The starting design was a 121-residue nanobody, modelled against a Tc1-like transposase DDE domain-containing protein from Actinomycetes.

Starting design: QVQLQESGGGLVQPGGSLRLSCAASGFDDIILSMYWVRQAPEKGLEWVSTISLSGRNTYYKESVKGRFTVSRDNAKNTLYLQMNSLKPEDAAQYYCATSPFFVGRIDGLYRGQGTQVTVSS

Target: MNTRAWIVFLDESGVSLLPQIRRTYAPRGRTPLLRHRLNWKRASMAGALGYHSTDPERGARLCFHLKPGSYDTTALIKVLEQMKTFYRGEQVVLVWDGLSAHWSRAMRAWVAEQDWLTLERLPAYAPELNPVELLWSSLKKRELANLAGDHLADVADATEQGIHRINHNPQLPWSFLAHTGLTIHPAHPPNLRKDQ

Every structure and binding effect described here was computed, not measured. Residues are numbered sequentially along each chain, not by an antibody scheme.

All three binding loops met the target. In CDR1, Ile30 and Leu32 lay against target residues Leu66, Pro68 and Leu152, and Ser33 hydrogen-bonded to target Glu160. CDR2 faced an acidic helix, where Ser52 and Ser54 hydrogen-bonded to target Asp157 and Arg56 paired with target Asp154 and Asp157. In CDR3, Pro100 and Phe101 rested on target Gln82, while Phe102 bonded backbone to backbone with Phe64 in a target strand. Each step began from the working design, the best found up to that point.

## Step 1: position 31

Ile31→Leu versus the starting design: equivalent in predicted binding. Isoleucine had no stable contact, and leucine only grazed target Leu152, so rearranging this hydrophobic side chain apparently mattered little. The mutation was not kept.

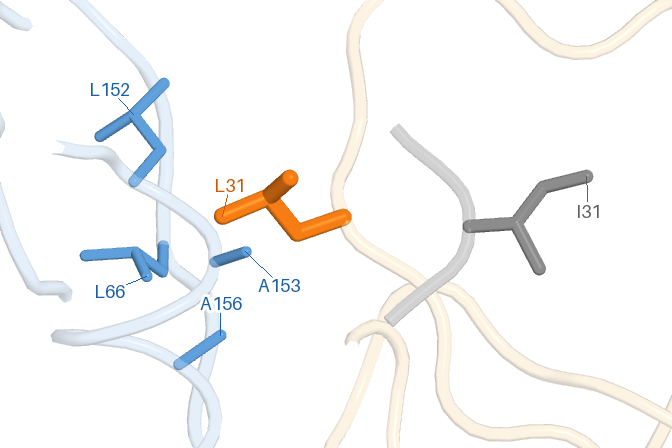
Ile31→Leu with the old binder overlaid on the new pose, showing the old side chain in gray, the new in orange, and target Leu66, Leu152, Ala153 and Ala156 in blue. Throughout, dashed lines are the polar contacts of just the one model drawn; the text follows the consensus of the predictions, so the two can differ.

## Step 2: positions 33, 108 and 110

Predicted binding after Ser33→Asn + Gly108→Asn + Tyr110→Leu was on par with that of the working design. Asn108 lay against target Phe86 and hydrogen-bonded to its backbone, while position 110 lost a faint contact with target Gln82. Position 33 gave up its hydrogen bond to target Glu160, which bonded to binder Asn57 and Tyr59 instead. Gains and losses may have cancelled, and nothing was kept.

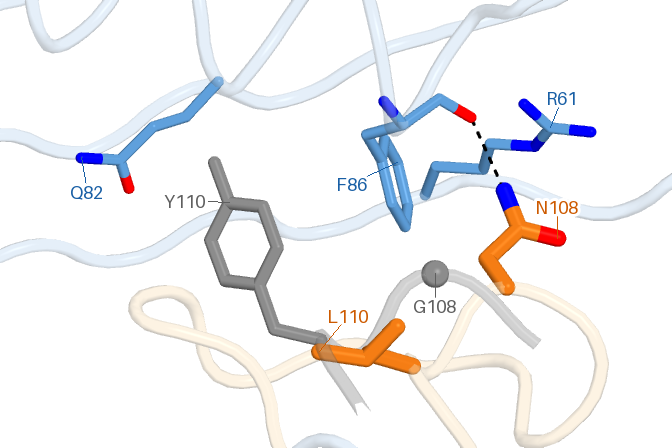
Gly108→Asn and Tyr110→Leu with target Arg61, Gln82 and Phe86.

## Step 3: positions 28, 54 and 102

Upon Asp28→Ser + Ser54→Phe + Phe102→Trp, the complex was predicted to form about as readily. The pose shifted, and Trp102 lacked the backbone bond to target Phe64. Phe54 traded a hydrogen bond to target Asp157 for nonpolar contact with target Ala153 and Ala156, while position 28 stopped brushing target Lys78. This alternative arrangement was not adopted.

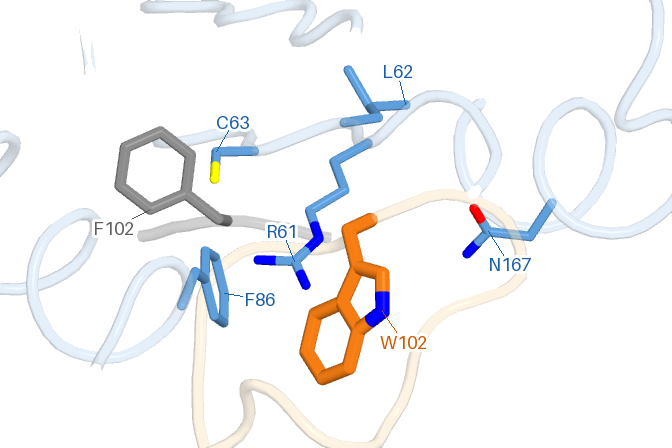
Phe102→Trp, old binder overlaid on the new pose, near target Leu62, Cys63 and Asn167.

## Step 4: position 101

Consider Phe101→Leu. Relative to the working design, predicted affinity rose. Phenylalanine had lain against the target's His65 and Gln82, whereas leucine settled among its Cys63, Gln82 and Met83. A branched aliphatic side chain may fit beside these sulfur-containing residues better than a flat ring does. Leu101 was carried forward.

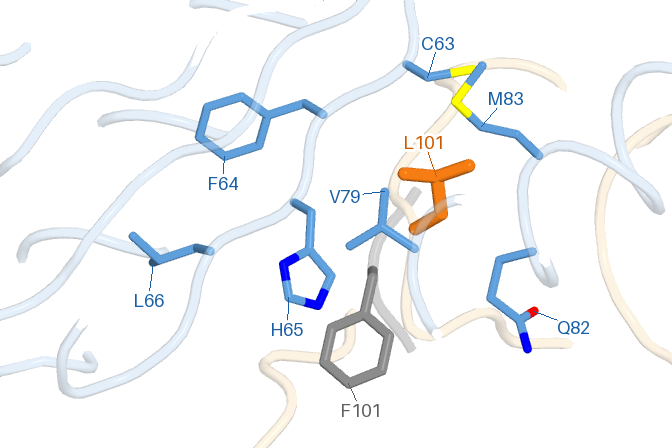
Phe101→Leu among target Cys63, His65, Gln82 and Met83.

## Step 5: positions 56, 100 and 105

Arg56→Lys + Pro100→Arg + Arg105→Asp versus the working design: predicted to be weaker. Lys56 formed a salt bridge with target Asp154, and Asp105 with target Arg61, but Arg100 lost proline's seat on target Gln82. Exposed salt bridges often yield little because water competes for the charges, so they may not have covered that loss. The set was dropped.

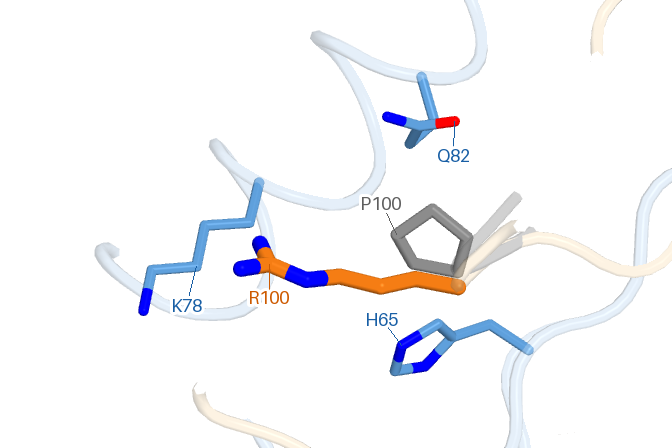
Pro100→Arg near target His65, Lys78 and Gln82.

## Step 6: positions 101 and 108

Computed binding after Leu101→Phe + Gly108→Phe roughly matched that of the working design, which was retained. Phe108 rested on target Phe86, which glycine had hardly reached, and may have offset the reversal of step 4. Phe101 now touched target Cys63 and Met83 too, so reaching those residues does not by itself explain leucine's earlier advantage.

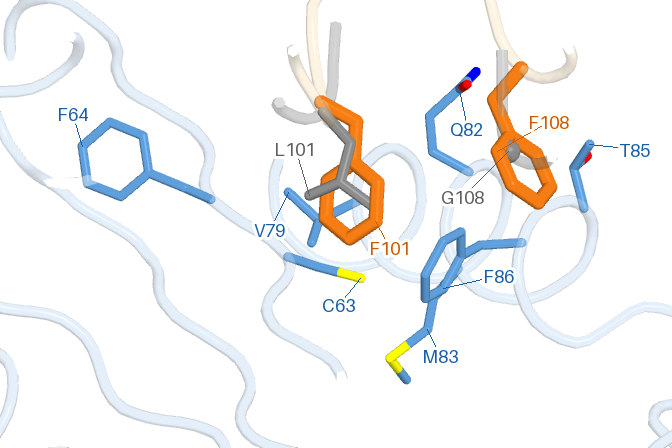
Leu101→Phe and Gly108→Phe with target Cys63, Gln82, Met83 and Phe86.

## Step 7: positions 100, 101 and 104

Upon Pro100→Asp + Leu101→Met + Gly104→Phe, the complex was expected to form less readily. The mutated positions kept their partners, and Met101 added target Phe64, although binder Phe102 lost target Ile163. These contacts explain little. Replacing both a proline and a glycine may have changed the loop's preferred shape. None was kept.

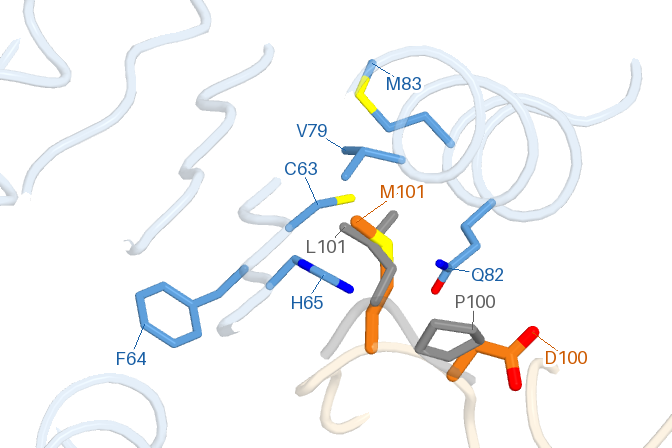
Leu101→Met and Pro100→Asp with target Cys63, Phe64, Gln82 and Met83.

## Step 8: positions 100 and 101

Consider Pro100→Gln + Leu101→Phe. Modelled affinity fell below that of the working design. Gln100 only skimmed target His65 and Gln82, and Phe101 gained target His65 and Val79 at the expense of Met83. Phenylalanine had already fared worse than leucine here, so the decline could not be assigned to position 100 alone. Both were discarded.

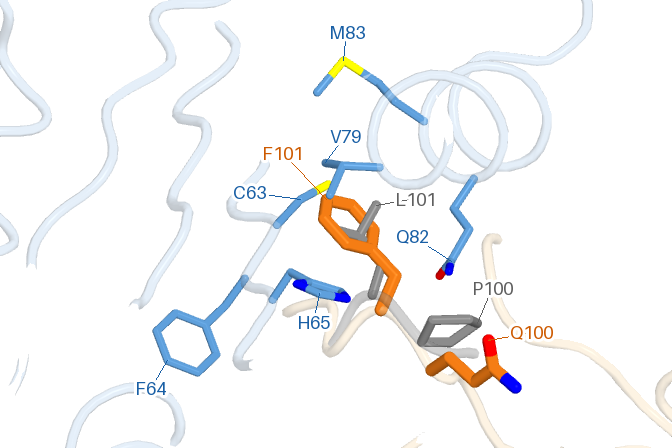
Leu101→Phe and Pro100→Gln with target His65, Val79, Gln82 and Met83.

## Step 9: positions 29, 54 and 108

Asp29→Val + Ser54→Asn + Gly108→Val versus the working design: weaker, by prediction. Beforehand, Asp29 had lain against target Pro68 and Ser54 had hydrogen-bonded to target Asp157. The mutant could not be placed reliably on the target, leaving no new contacts to interpret, and it was set aside.

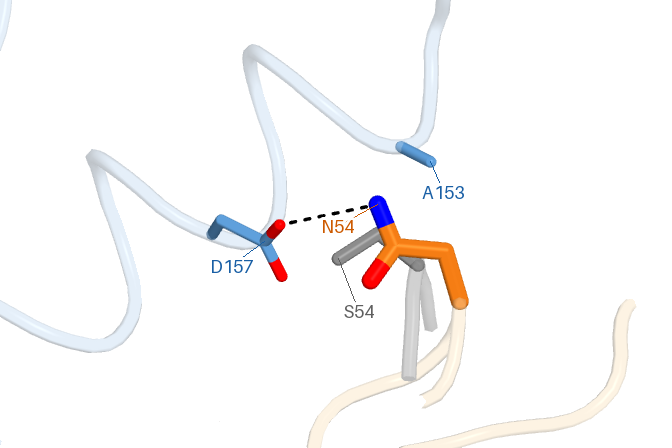
Ser54→Asn with target Ala153 and Asp157.

## Step 10: positions 31, 52 and 101

Predicted binding after Ile31→Phe + Ser52→His + Leu101→Tyr was level with that of the working design. In a shifted pose, Tyr101 ran along the target strand from His65 to Pro68 and made a backbone bond to its Leu66, while binder Phe102 lost its bond to target Phe64. His52 left target Asp157 for Glu160 and Gln161, and Phe31 found no lasting partner. One strand pairing seemingly substituted for another, and the working design stood.

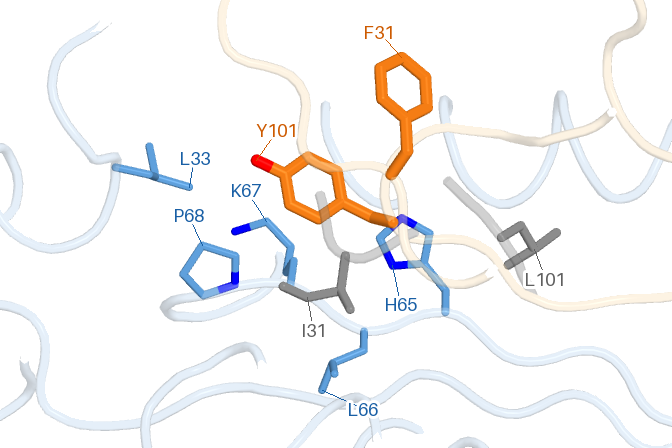
Leu101→Tyr and Ile31→Phe, old binder overlaid on the new pose, with target His65, Leu66, Lys67 and Pro68.

## Step 11: positions 31, 57 and 103

Upon Ile31→Leu + Asn57→Tyr + Val103→Thr, the complex was predicted to form far more readily. Tyr57 lay across target Asp157 and Gln161, which the shorter asparagine had scarcely reached. Thr103, shaped like valine but more polar, kept target Phe86, added target Cys63 and gained a backbone hydrogen bond to target Asn167. Position 31 lost contact with target Leu152, making the other two mutations the likelier contributors. All three entered the working design.

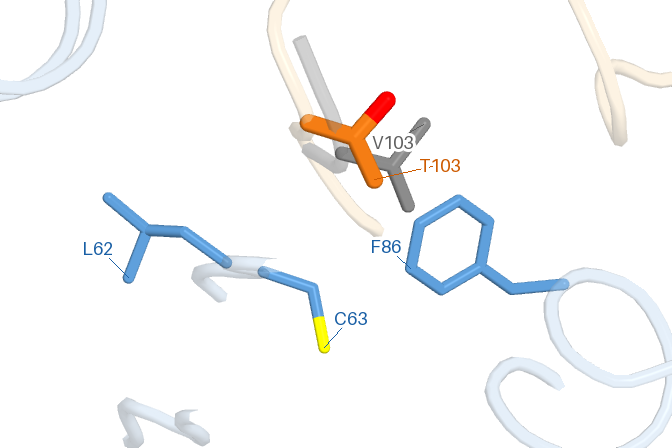
Val103→Thr with target Leu62, Cys63 and Phe86.

## Step 12: positions 30 and 100

Consider Ile30→Asp + Pro100→Leu. Relative to the new working design, computed affinity was lowered. Asp30 exchanged hydrophobic contact with target Leu152 for a salt bridge to target Lys78, while Leu100 stayed on target Gln82. Binder Ser33 and Ser54 lost backbone hydrogen bonds to the acidic helix, suggesting a disturbance beyond the mutated sites. Neither mutation was kept.

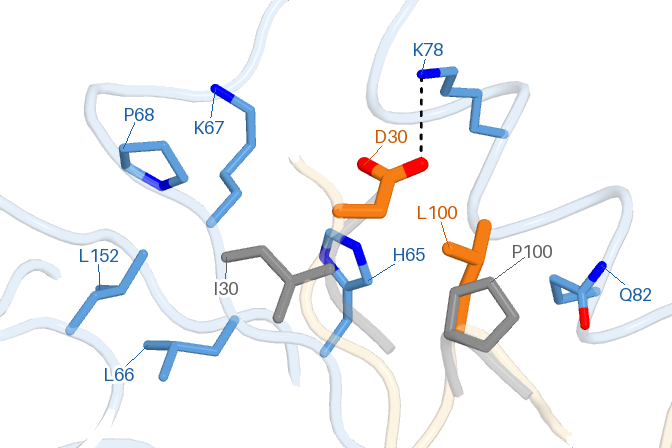
Pro100→Leu and Ile30→Asp with target Lys78, Gln82 and Leu152.

## Step 13: positions 33, 103 and 105

Ser33→Lys + Thr103→Phe + Arg105→Gln versus the working design: predicted to be far weaker. Lys33 replaced hydrogen bonding to target Glu160 with a salt bridge, and Phe103 lost the bond to target Asn167. Gln105 removed a positive charge near target Arg61 but gave up target Phe86, and binder Ser52 let go of target Asp157. Better charge matching apparently could not make up for a poorer fit, and the set was rejected.

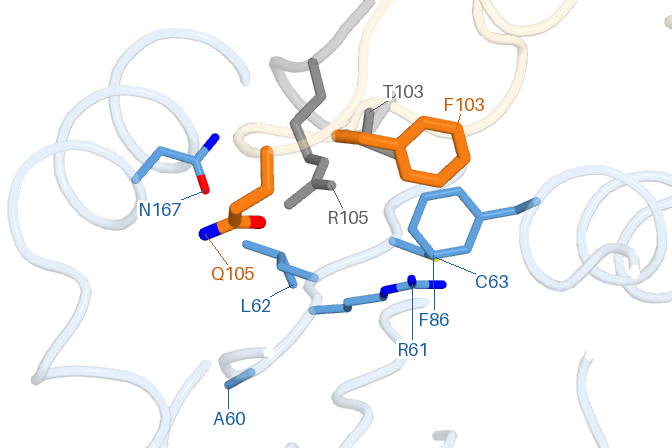
Thr103→Phe and Arg105→Gln with target Arg61, Cys63, Phe86 and Asn167.

## Step 14: positions 30, 59 and 101

Modelled binding after Ile30→Val + Tyr59→His + Leu101→Ser was far worse than that of the working design. No trustworthy pose emerged. Small, polar serine would plausibly fail to fill leucine's place by target Cys63 and Met83, but Ile30's contact with target Leu152 and Tyr59's hydrogen bond to target Gln161 were also at stake. Nothing was carried forward.

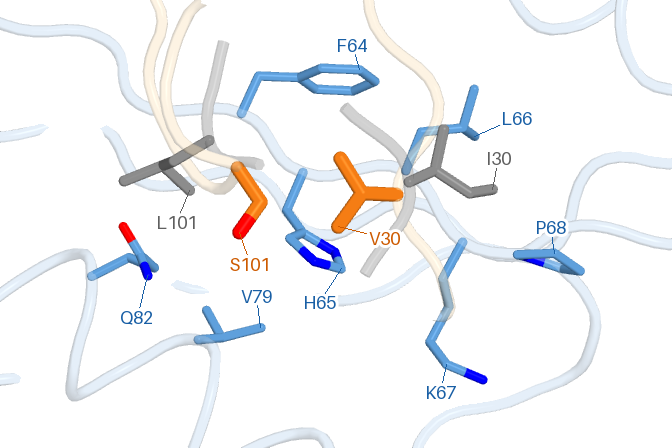
Leu101→Ser and Ile30→Val with target His65, Pro68, Val79 and Gln82.

## Step 15: positions 57 and 103

Upon Tyr57→Asn + Thr103→Val, the complex was expected to form far less readily. Asn57 again only brushed the helix, and Val103 lost target Cys63 and Asn167. Because this undid step 11 except for Leu31, it tied that gain to Tyr57, Thr103 or both, without separating them. Both stayed in the working design.

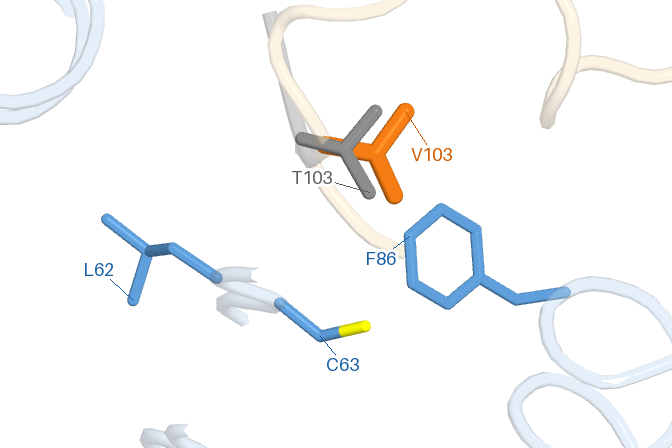
Thr103→Val with target Leu62, Cys63 and Phe86.

## Step 16: positions 53 and 101

Consider Leu53→Lys + Leu101→Val. Predicted affinity dropped relative to the working design. Lys53 preserved leucine's contacts, but the shorter Val101 no longer reached target Met83. The cost may have come from that gap or from placing a charge against target Ala153 and Ala156. The pair was dropped.

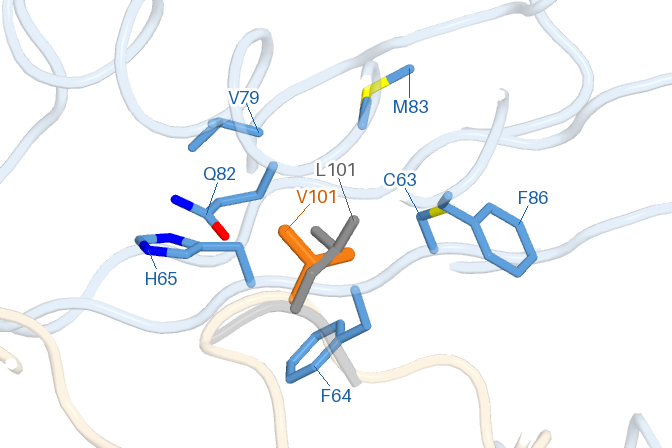
Leu101→Val with target Cys63, Gln82 and Met83.

## Step 17: positions 53 and 102

Leu53→Ala + Phe102→Val versus the working design: stronger in predicted binding. Ala53 lost target Ala156 but held on to Ala153 and Asp157. Val102 kept the backbone bond to target Phe64 and gained target Thr159, giving up the ring's packing against target Phe64 and His164. Binder Ile30 and Ser54 now reached target Ala153, so the smaller side chains may have let the loops settle closer. The two were adopted together, their separate effects unknown.

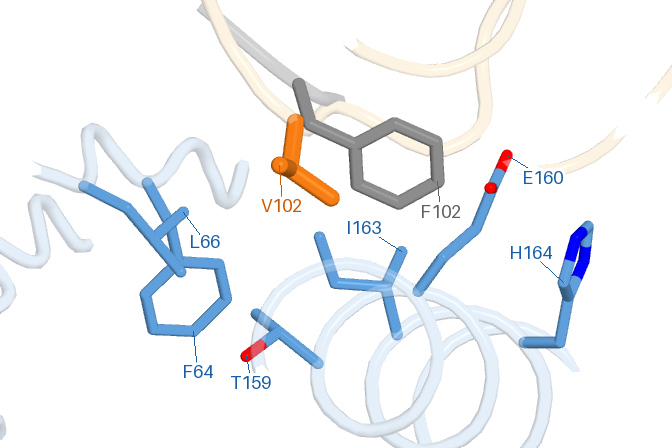
Phe102→Val with target Phe64, Thr159, Glu160 and Ile163.

## Step 18: position 100

Computed binding after Pro100→Leu was worse than that of the working design. Leucine left target Gln82 and only grazed target Phe64 and His65. This single mutation isolated the value of proline, which was retained. Since replacements in steps 7 and 12 had kept the Gln82 contact in designs that still declined, proline's restraint of the backbone may matter as well as its packing.

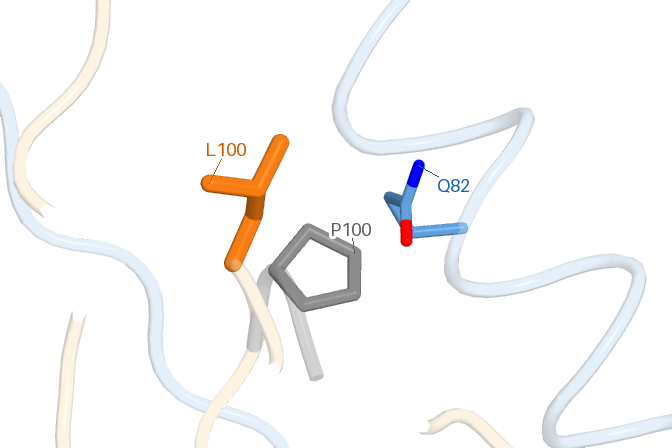
Pro100→Leu beside target Gln82.

## The resulting design

The best design carried Ile31→Leu + Leu53→Ala + Asn57→Tyr + Phe101→Leu + Phe102→Val + Val103→Thr. It had a confidently modelled interface and was predicted to bind far better than the start.

Final design: QVQLQESGGGLVQPGGSLRLSCAASGFDDILLSMYWVRQAPEKGLEWVSTISASGRYTYYKESVKGRFTVSRDNAKNTLYLQMNSLKPEDAAQYYCATSPLVTGRIDGLYRGQGTQVTVSS

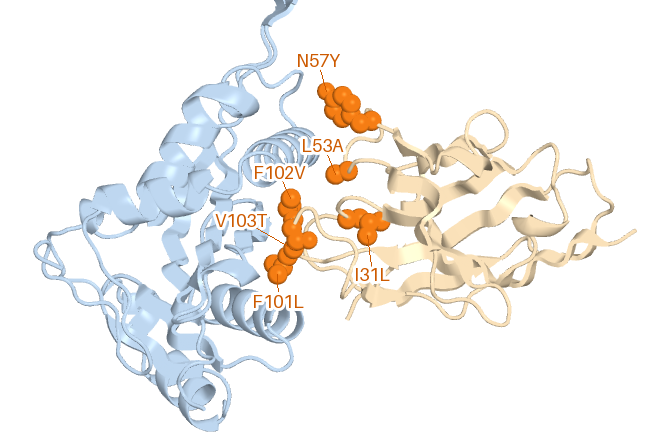
The whole final complex, with the target pale blue, the binder pale orange and the side chains that differ from the start as orange spheres.

## What this target wants

In CDR3, the predictions favored proline at 100 against target Gln82, leucine at 101 beside target Cys63 and Met83, and valine at 102, backbone-bonded to target Phe64. Threonine at 103 rested on target Phe86, though its bond to target Asn167 was absent from the final model.

Along the acidic helix, the favored design used serines at 33, 52 and 54 to hydrogen-bond to target Glu160 and Asp157, a small alanine at 53, and tyrosine at 57 across target Asp157 and Gln161. Ile30 supplied hydrophobic contact with target Leu152. The evidence supported Tyr57 with Thr103, and Ala53 with Val102, only as pairs.

The predictions disfavored every design that replaced Pro100 or shortened Leu101, as well as the one that put bulky residues at both 33 and 103. Although the final design had salt bridges from Asp28 to target Lys78 and from Arg56 to target Asp154, every step in which a mutated residue formed a new one fared worse. Overall, the predictions favored close fit and preserved hydrogen bonds over added charge pairs.